# Nanobody mutations at a site on a putative pterin-4-alpha-carbinolamine dehydratase

This site on a putative pterin-4-alpha-carbinolamine dehydratase poses a problem of mixed chemistry. Helices present aliphatic side chains among acids and amides, aromatic residues lie nearby, and a C-terminal loop carries both positive and negative charge. A binder must cover nonpolar surface without stranding polar groups. All structures and outcomes described here came from computational prediction, and none was verified experimentally.

Target sequence: MTPEAPEELHVKNCISCSGEVPPLKGTDLDRLHIQIPKWSIEDEHHLSRKWSFKNFIEALDFVNQVAVIAEAEGHHPDISFSWGWVEIRIFTHKIDGLTESDFILAAKIQRVTEGDGECR

Starting nanobody (VHH) sequence: QVQLQESGGGSVQAGGSLRLSCVASGSIFSPNVMDWYRQAPGKQRELVAGINLLGDPKYGDFVKGRFTISRDNAKNTVYLQMDSLKPEDTAVYYCAAGRLGLDGSLVDYWGHGTQVTVSS

This is the structural model for those sequences.
Amino acid sequence: MTPEAPEELHVKNCISCSGEVPPLKGTDLDRLHIQIPKWSIEDEHHLSRKWSFKNFIEALDFVNQVAVIAEAEGHHPDISFSWGWVEIRIFTHKIDGLTESDFILAAKIQRVTEGDGECR
Amino acid sequence: QVQLQESGGGSVQAGGSLRLSCVASGSIFSPNVMDWYRQAPGKQRELVAGINLLGDPKYGDFVKGRFTISRDNAKNTVYLQMDSLKPEDTAVYYCAAGRLGLDGSLVDYWGHGTQVTVSS
């Protein structure tokens, strides 16, 4: 059975979580997770994903590209990195859990490594 | 600024093979995407193949398993192995690269092109 596909997350904008959006649970998480399957959902609380790179400079480059995206969205991840890897963790602090904005940010971040150039 | 240099073009009989190479220079960072496009006289430019930073390939419908794109990030080089060539594959083949800029936009760079000619 093919679920109805939601609007692509990477084209949406993040929404400030001032109590207008409740924490996502259960099947709502599963529905959004389809678009970002390489991310792990931990304890219905945060998203995480780790990337491997050939060296420190490539990891740093990815971190800087992520920083640009996060600033544009007004939504910021926890980033850890070292020689050859970057780990990113995303959740909405105000509600101590997951919102659609966390999934939107994840979808935009993953396009740094997984996006295509589109037809030109 | 990223500069792209194609090589490997030339003339070949139908059924033959060619391997195109494209080297990206001018930056210590790998382009987020690297693509091959082609344009025959009087036709629109069309995507042949693309490859993202993780090495995931994408092909135009006309390729039908005949071409293989690959990427060596250590050398900032993308390859296009073209097998079972047909006269309709005759075109100028262009290397293109996309790099995420500091303003969040994907900046496109184009090579000068290399001629591929397939004789009956």

Residues are numbered sequentially along each chain, not by an antibody numbering scheme. Initially, the nanobody's CDR1 lay against the helix bearing target D61 and Q65, and CDR2 met target T113 and E114. Framework and CDR residues surrounded target R120. Every mutation was made in the binder, and each design was built on and compared with the best design so far.

## Design 1: N32V

N32V in CDR1 was computed to be favorable and was carried forward. The asparagine had hydrogen-bonded to target Q65 and the backbone of target V112, whereas valine made nonpolar contact with V112. Binder F29 also gained contact with target Q65 and V68, and the binder S30 backbone bonded to target D61. Hydrophobic contact and a resettled loop apparently outweighed the lost hydrogen bonds.

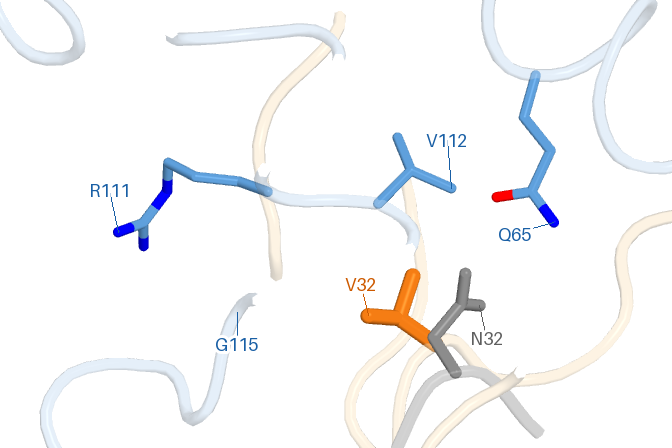
N32V with target Q65, R111, V112 and G115; close-ups show the old side chain in gray, the new in orange and target residues in blue. Each close-up shows one of several predicted models, with close polar atoms joined by dashes; the description keeps to bonds found in a majority of the models.

## Design 2: G104A

G104A in CDR3 was computed to be strongly unfavorable and was dropped. Glycine had grazed target V68 and A72, and the alanine variant could not be placed reliably. A methyl group may have crowded this loop or restricted its backbone in this sequence context.

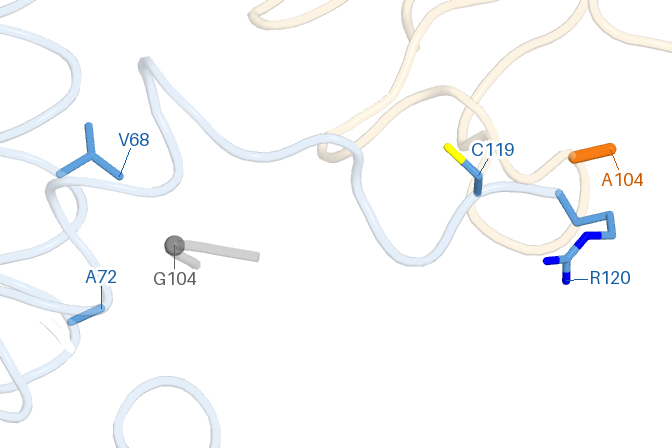
G104A, overlaid on the earlier pose, with target V68, A72, C119 and R120.

## Design 3: L106Q

The computed effect of L106Q, also in CDR3, was strongly unfavorable, so leucine stayed. It had only brushed target R111, yet glutamine left the binding mode uncertain. So slight a contact does not explain the loss; leucine may have supported the loop itself.

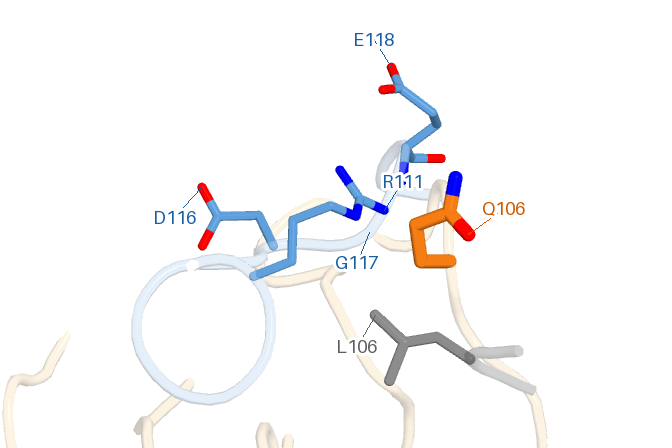
L106Q, overlaid on the earlier pose, with target R111, D116, G117 and E118.

## Design 4: F29W+L102H

F29W+L102H was computed to be unfavorable and was not kept. In CDR1, phenylalanine had rested against target N64, Q65 and V68, while the larger tryptophan met D61 and N64 instead. CDR3 position 102 skimmed target V68 with either residue. The displaced ring was a plausible cause, but the mutations were not separated.

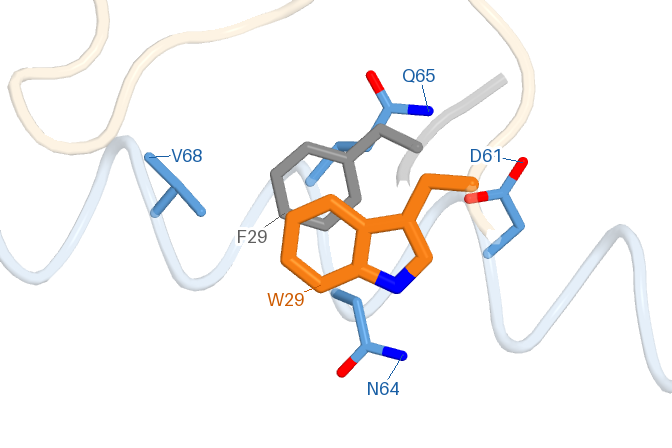
F29W with target D61, N64, Q65 and V68.

## Design 5: L53N

Computation found L53N in CDR2 strongly unfavorable, and it was discarded. Leucine had lain against target T113; with asparagine, no dependable arrangement emerged. A polar amide of similar size was probably a poor replacement for that nonpolar contact.

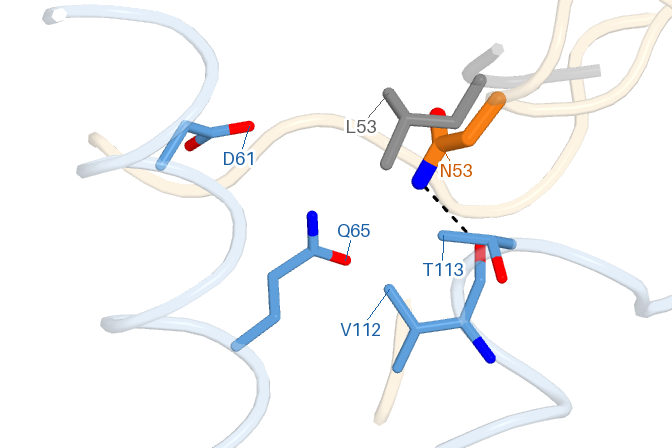
L53N with target D61, Q65, V112 and T113.

## Design 6: F29V+D108S

The pair F29V+D108S was computed to be unfavorable and was set aside. It shortened the side chain covering target N64, Q65 and V68 and removed a CDR3 carboxylate marginally touching target R120. The resulting pose was uncertain, and either mutation could have been responsible.

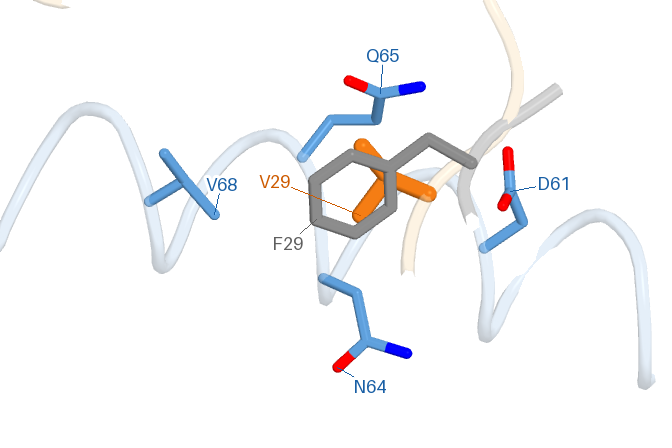
F29V with target D61, N64, Q65 and V68.

## Design 7: S30T

S30T in CDR1 was computed to be neutral, and serine was retained. Threonine preserved the backbone hydrogen bonds to target D61 and Q65 and added a side-chain bond to D61, while binder W110 gained contact with target R120. These additions brought no evident benefit.

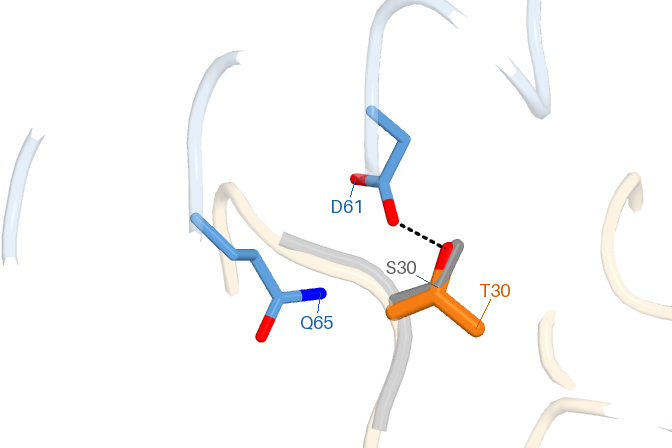
S30T with target D61 and Q65.

## Design 8: R99V

R99V in CDR3 was computed to be strongly favorable and joined N32V in the best design so far. Arginine's initial salt bridge with target D61 had already disappeared, and valine had no persistent target contact either. Elsewhere, binder S30 gained a hydrogen bond to D61, and binder L54 reached target W51. The benefit was probably indirect, perhaps from replacing a long, flexible cation with a compact residue that steadied the loop.

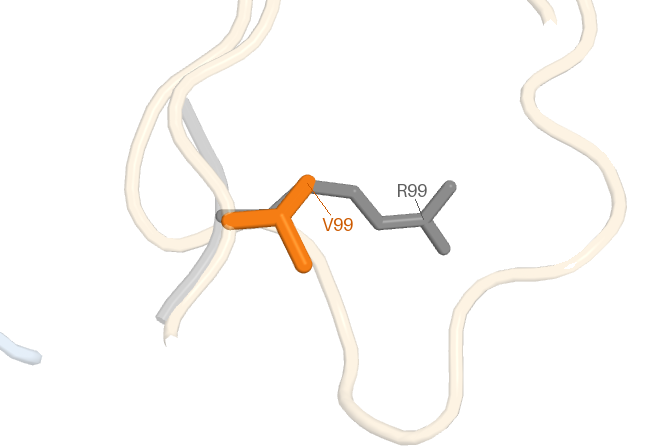
R99V, with no target residue near enough to be drawn.

## Design 9: G104A

On the background containing V99, G104A was again computed to be strongly unfavorable and was not adopted. Glycine had still lightly touched target V68 and A72, and alanine again left the complex poorly defined. R99V had not made this methyl group acceptable.

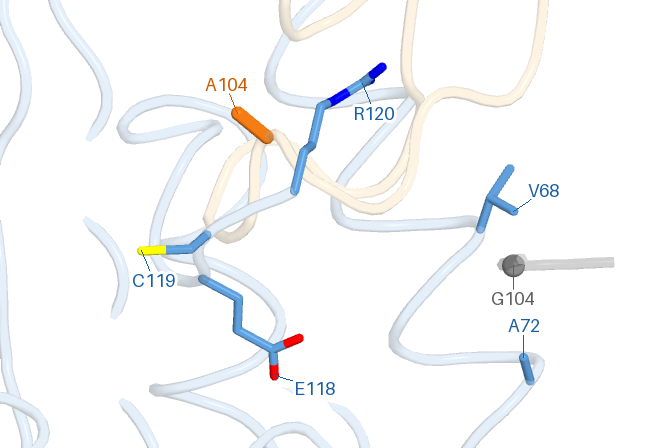
G104A, overlaid on the earlier pose, with target V68, A72, E118, C119 and R120.

## Design 10: S30A

S30A made essentially no computed difference and was not carried forward. Alanine lost the side-chain hydrogen bond to target D61 but kept the backbone bonds to D61 and Q65. Together with S30T, this suggested that the main chain mattered more here than the hydroxyl.

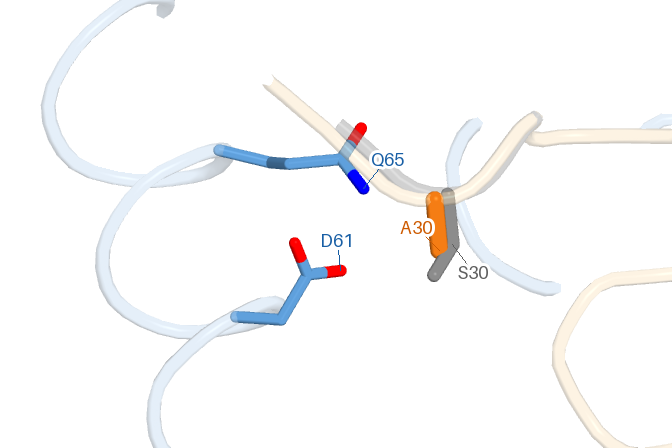
S30A with target D61 and Q65.

## Design 11: L53F

L53F was computed to be unfavorable, and leucine remained. The ring kept the contact with target T113 and also reached target F53 and D61, but neighboring binder L54 lost target W51. The extra bulk may have shifted CDR2, giving up one nonpolar contact while bringing the ring against a carboxylate.

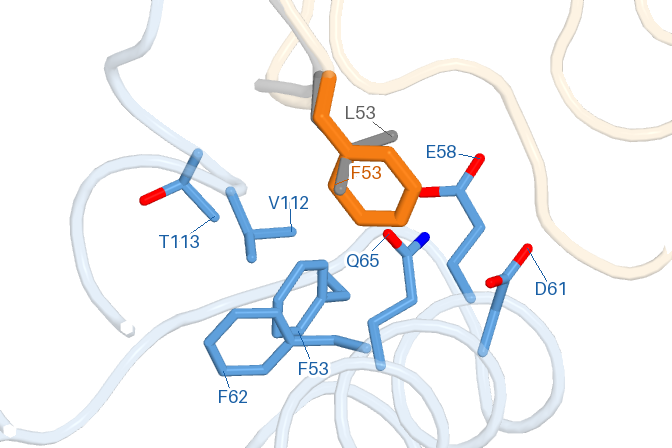
Binder L53F with target F53, E58, D61, F62, Q65, V112 and T113.

## Design 12: D103E

For D103E in CDR3, the computed outcome was about unchanged, so aspartate was kept. It had grazed target V68 and A72, and glutamate grazed only A72. Lengthening a peripheral acid that had no charged partner on the target appeared to matter little.

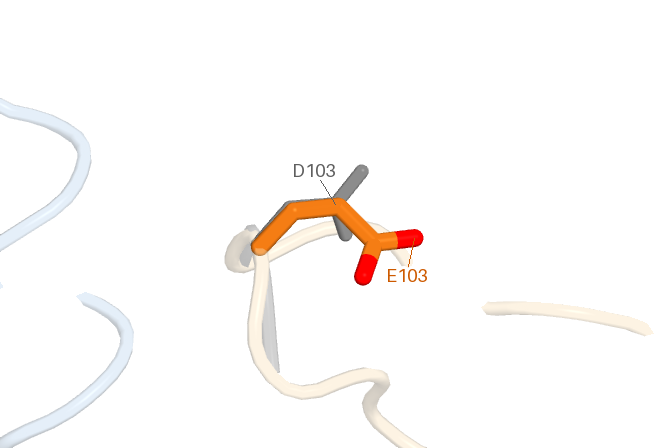
D103E, with no target residue within drawing range.

## Design 13: G104L+L106Y

G104L+L106Y was computed to be strongly unfavorable and was abandoned. Leucine at 104 lay against target V68, I69 and A72, where glycine had made only fleeting contact. Tyrosine skimmed target K108, R111 and V112, where leucine had skimmed only R111. Binder L100 lost target V68, suggesting that the added bulk displaced existing contacts, although neither mutation could be singled out.

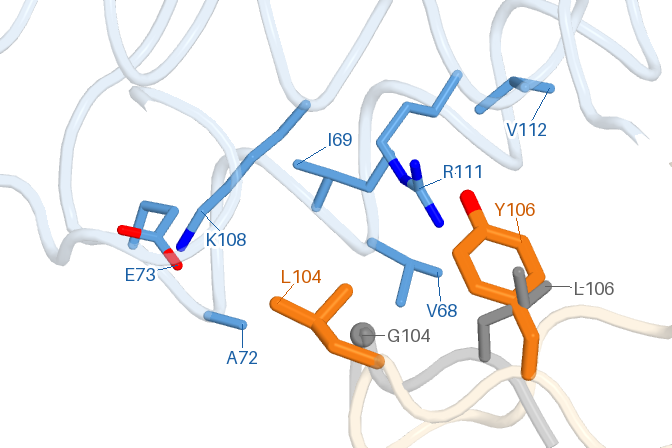
G104L+L106Y with target V68, I69, A72, E73, K108, R111 and V112.

## Design 14: G98L+G104A

The CDR3 pair G98L+G104A was computed to be favorable, and both mutations entered the best design so far. Glycine 98 had scarcely reached target R120, whereas leucine lay against target D116. Alanine 104 turned a marginal approach to target V68 into close contact. Binder Y37 gained a hydrogen bond to the target R120 backbone, and binder L106 settled against target R111.

Because G104A alone had been strongly unfavorable on this same background, the gain depended on L98, which may have repositioned the loop to accommodate the methyl group. G98L was not tested alone.

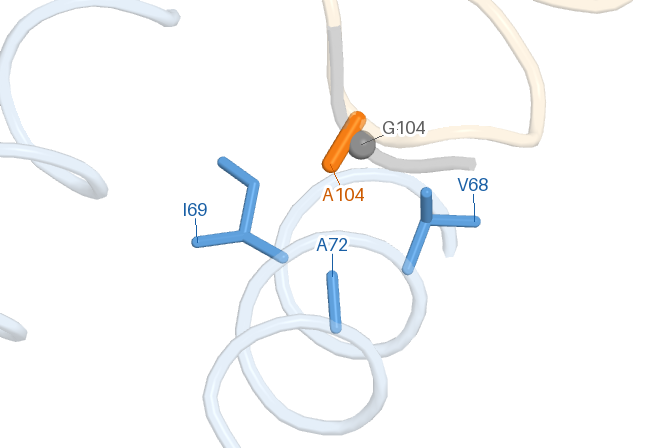
G104A with target V68, I69 and A72.

## Design 15: F29R

Computation marked F29R as unfavorable, and it was not retained. Arginine reached the same target residues as phenylalanine: N64, Q65 and V68. However, binder N52 and L53 lost target T113, and binder A104 moved from target V68 to I69. A flexible, charged chain seemed to hold the overall pose less well than the ring.

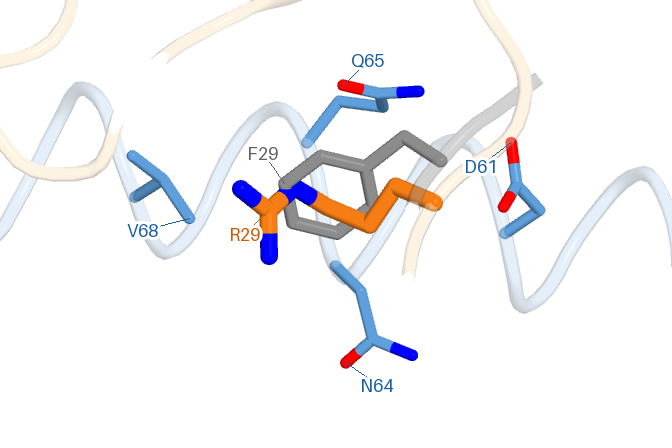
F29R with target D61, N64, Q65 and V68.

## Design 16: G101Q

G101Q in CDR3 was computed to be neutral and was left out. Both residues only brushed target V68, although binder L106 lost its contact with target R111. The position apparently had room for a side chain but offered it no useful partner.

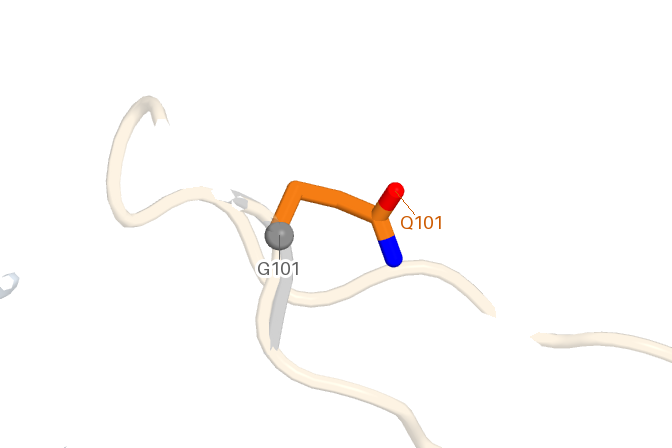
G101Q, with no target residue close enough to show.

## Design 17: V33L+A104W

Together, V33L+A104W was computed to be strongly unfavorable, and neither mutation was kept. In CDR1, leucine met target D116, where valine had grazed G115. Tryptophan contacted target A72 in place of alanine's V68. Binder Y37 lost its hydrogen bond to target R120, and binder L106 lost target R111. Crowding was a reasonable explanation, but it could have arisen at either position.

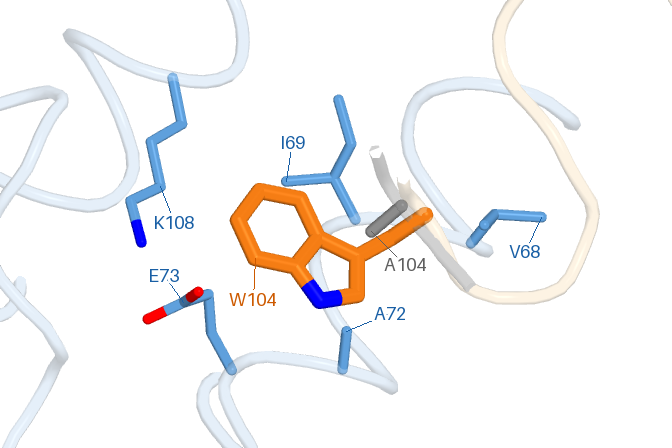
A104W with target V68, I69, A72, E73 and K108.

## Design 18: F29M

The computed effect of F29M was unfavorable, so phenylalanine stayed. Methionine preserved the contacts with target N64, Q65 and V68; binder V33 gained target G115, while binder L106 lost target R111. These changes did not clearly explain the result, but hydrophobicity alone seemed unable to replace a flat, rigid ring.

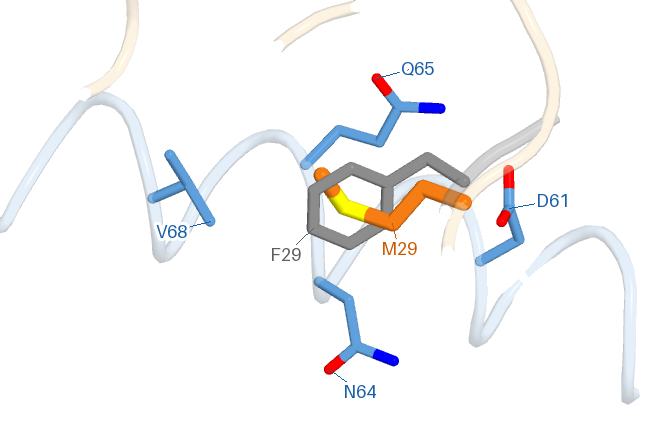
F29M with target D61, N64, Q65 and V68.

## Design 19: L54K+L100E

L54K+L100E was computed to be strongly unfavorable and was not adopted. In CDR2, L54 had covered target W51, F53 and T113, and in CDR3, L100 had covered target Q65, V68 and I69. With both positions charged, no reliable complex was predicted. Burying charge on these largely nonpolar patches would probably be costly, though the individual effects were not resolved.

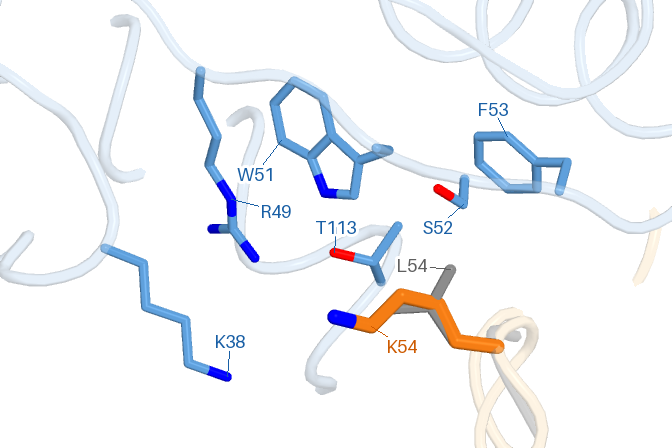
L54K, overlaid on the earlier pose, with target K38, R49, W51, S52, F53 and T113.

## What the predictions favor at this site

The best design overall was design 14, carrying N32V+G98L+R99V+G104A. It was computed to be far more favorable than the start, with a confidently predicted interface.

Final nanobody sequence: QVQLQESGGGSVQAGGSLRLSCVASGSIFSPVVMDWYRQAPGKQRELVAGINLLGDPKYGDFVKGRFTISRDNAKNTVYLQMDSLKPEDTAVYYCAALVLGLDASLVDYWGHGTQVTVSS

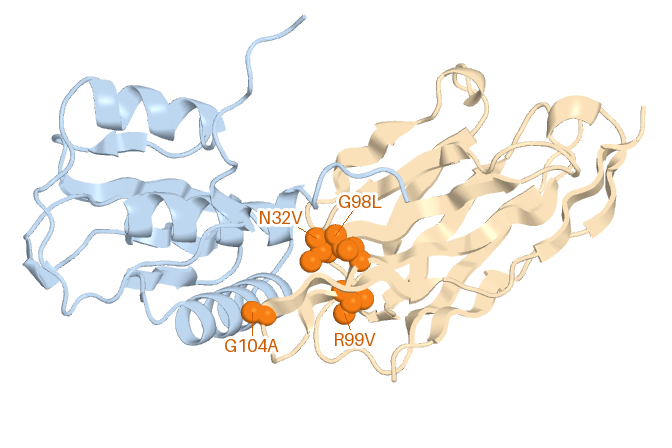
The whole final complex, with the target pale blue, the binder pale orange and side chains differing from the start as orange spheres.

The predictions favored nonpolar side chains of well-matched size. Binder F29 and L100 covered the helix around target Q65 and V68, and phenylalanine outperformed both arginine and methionine at 29. Binder V32 suited target V112, L53 and L54 covered the patch formed by target W51, F53 and T113, and L106 lay against target R111. In CDR3, valine was preferred to arginine at 99 despite lacking steady target contact, and alanine at 104 was favored only alongside L98.

Polar contacts completed the modelled interface. Target R120 formed salt bridges with binder D35 and D108, although D108 also lay near the like charge of target D116. The R120 backbone bonded to binder Y37 and R45, and binder W110 lay against R120. Binder N52 bonded to the target T113 backbone, and binder N73 to target E58. Most of these binder residues were never varied, so their importance was inferred from the structure. Position 30 bonded through its backbone and accepted serine, threonine or alanine.

The predictions argued against polar replacements for L53 or L106, an aromatic ring at 53, charging positions 54 and 100 together, and combinations placing a large residue at 104. Added contacts were of little use when they came at the expense of existing ones.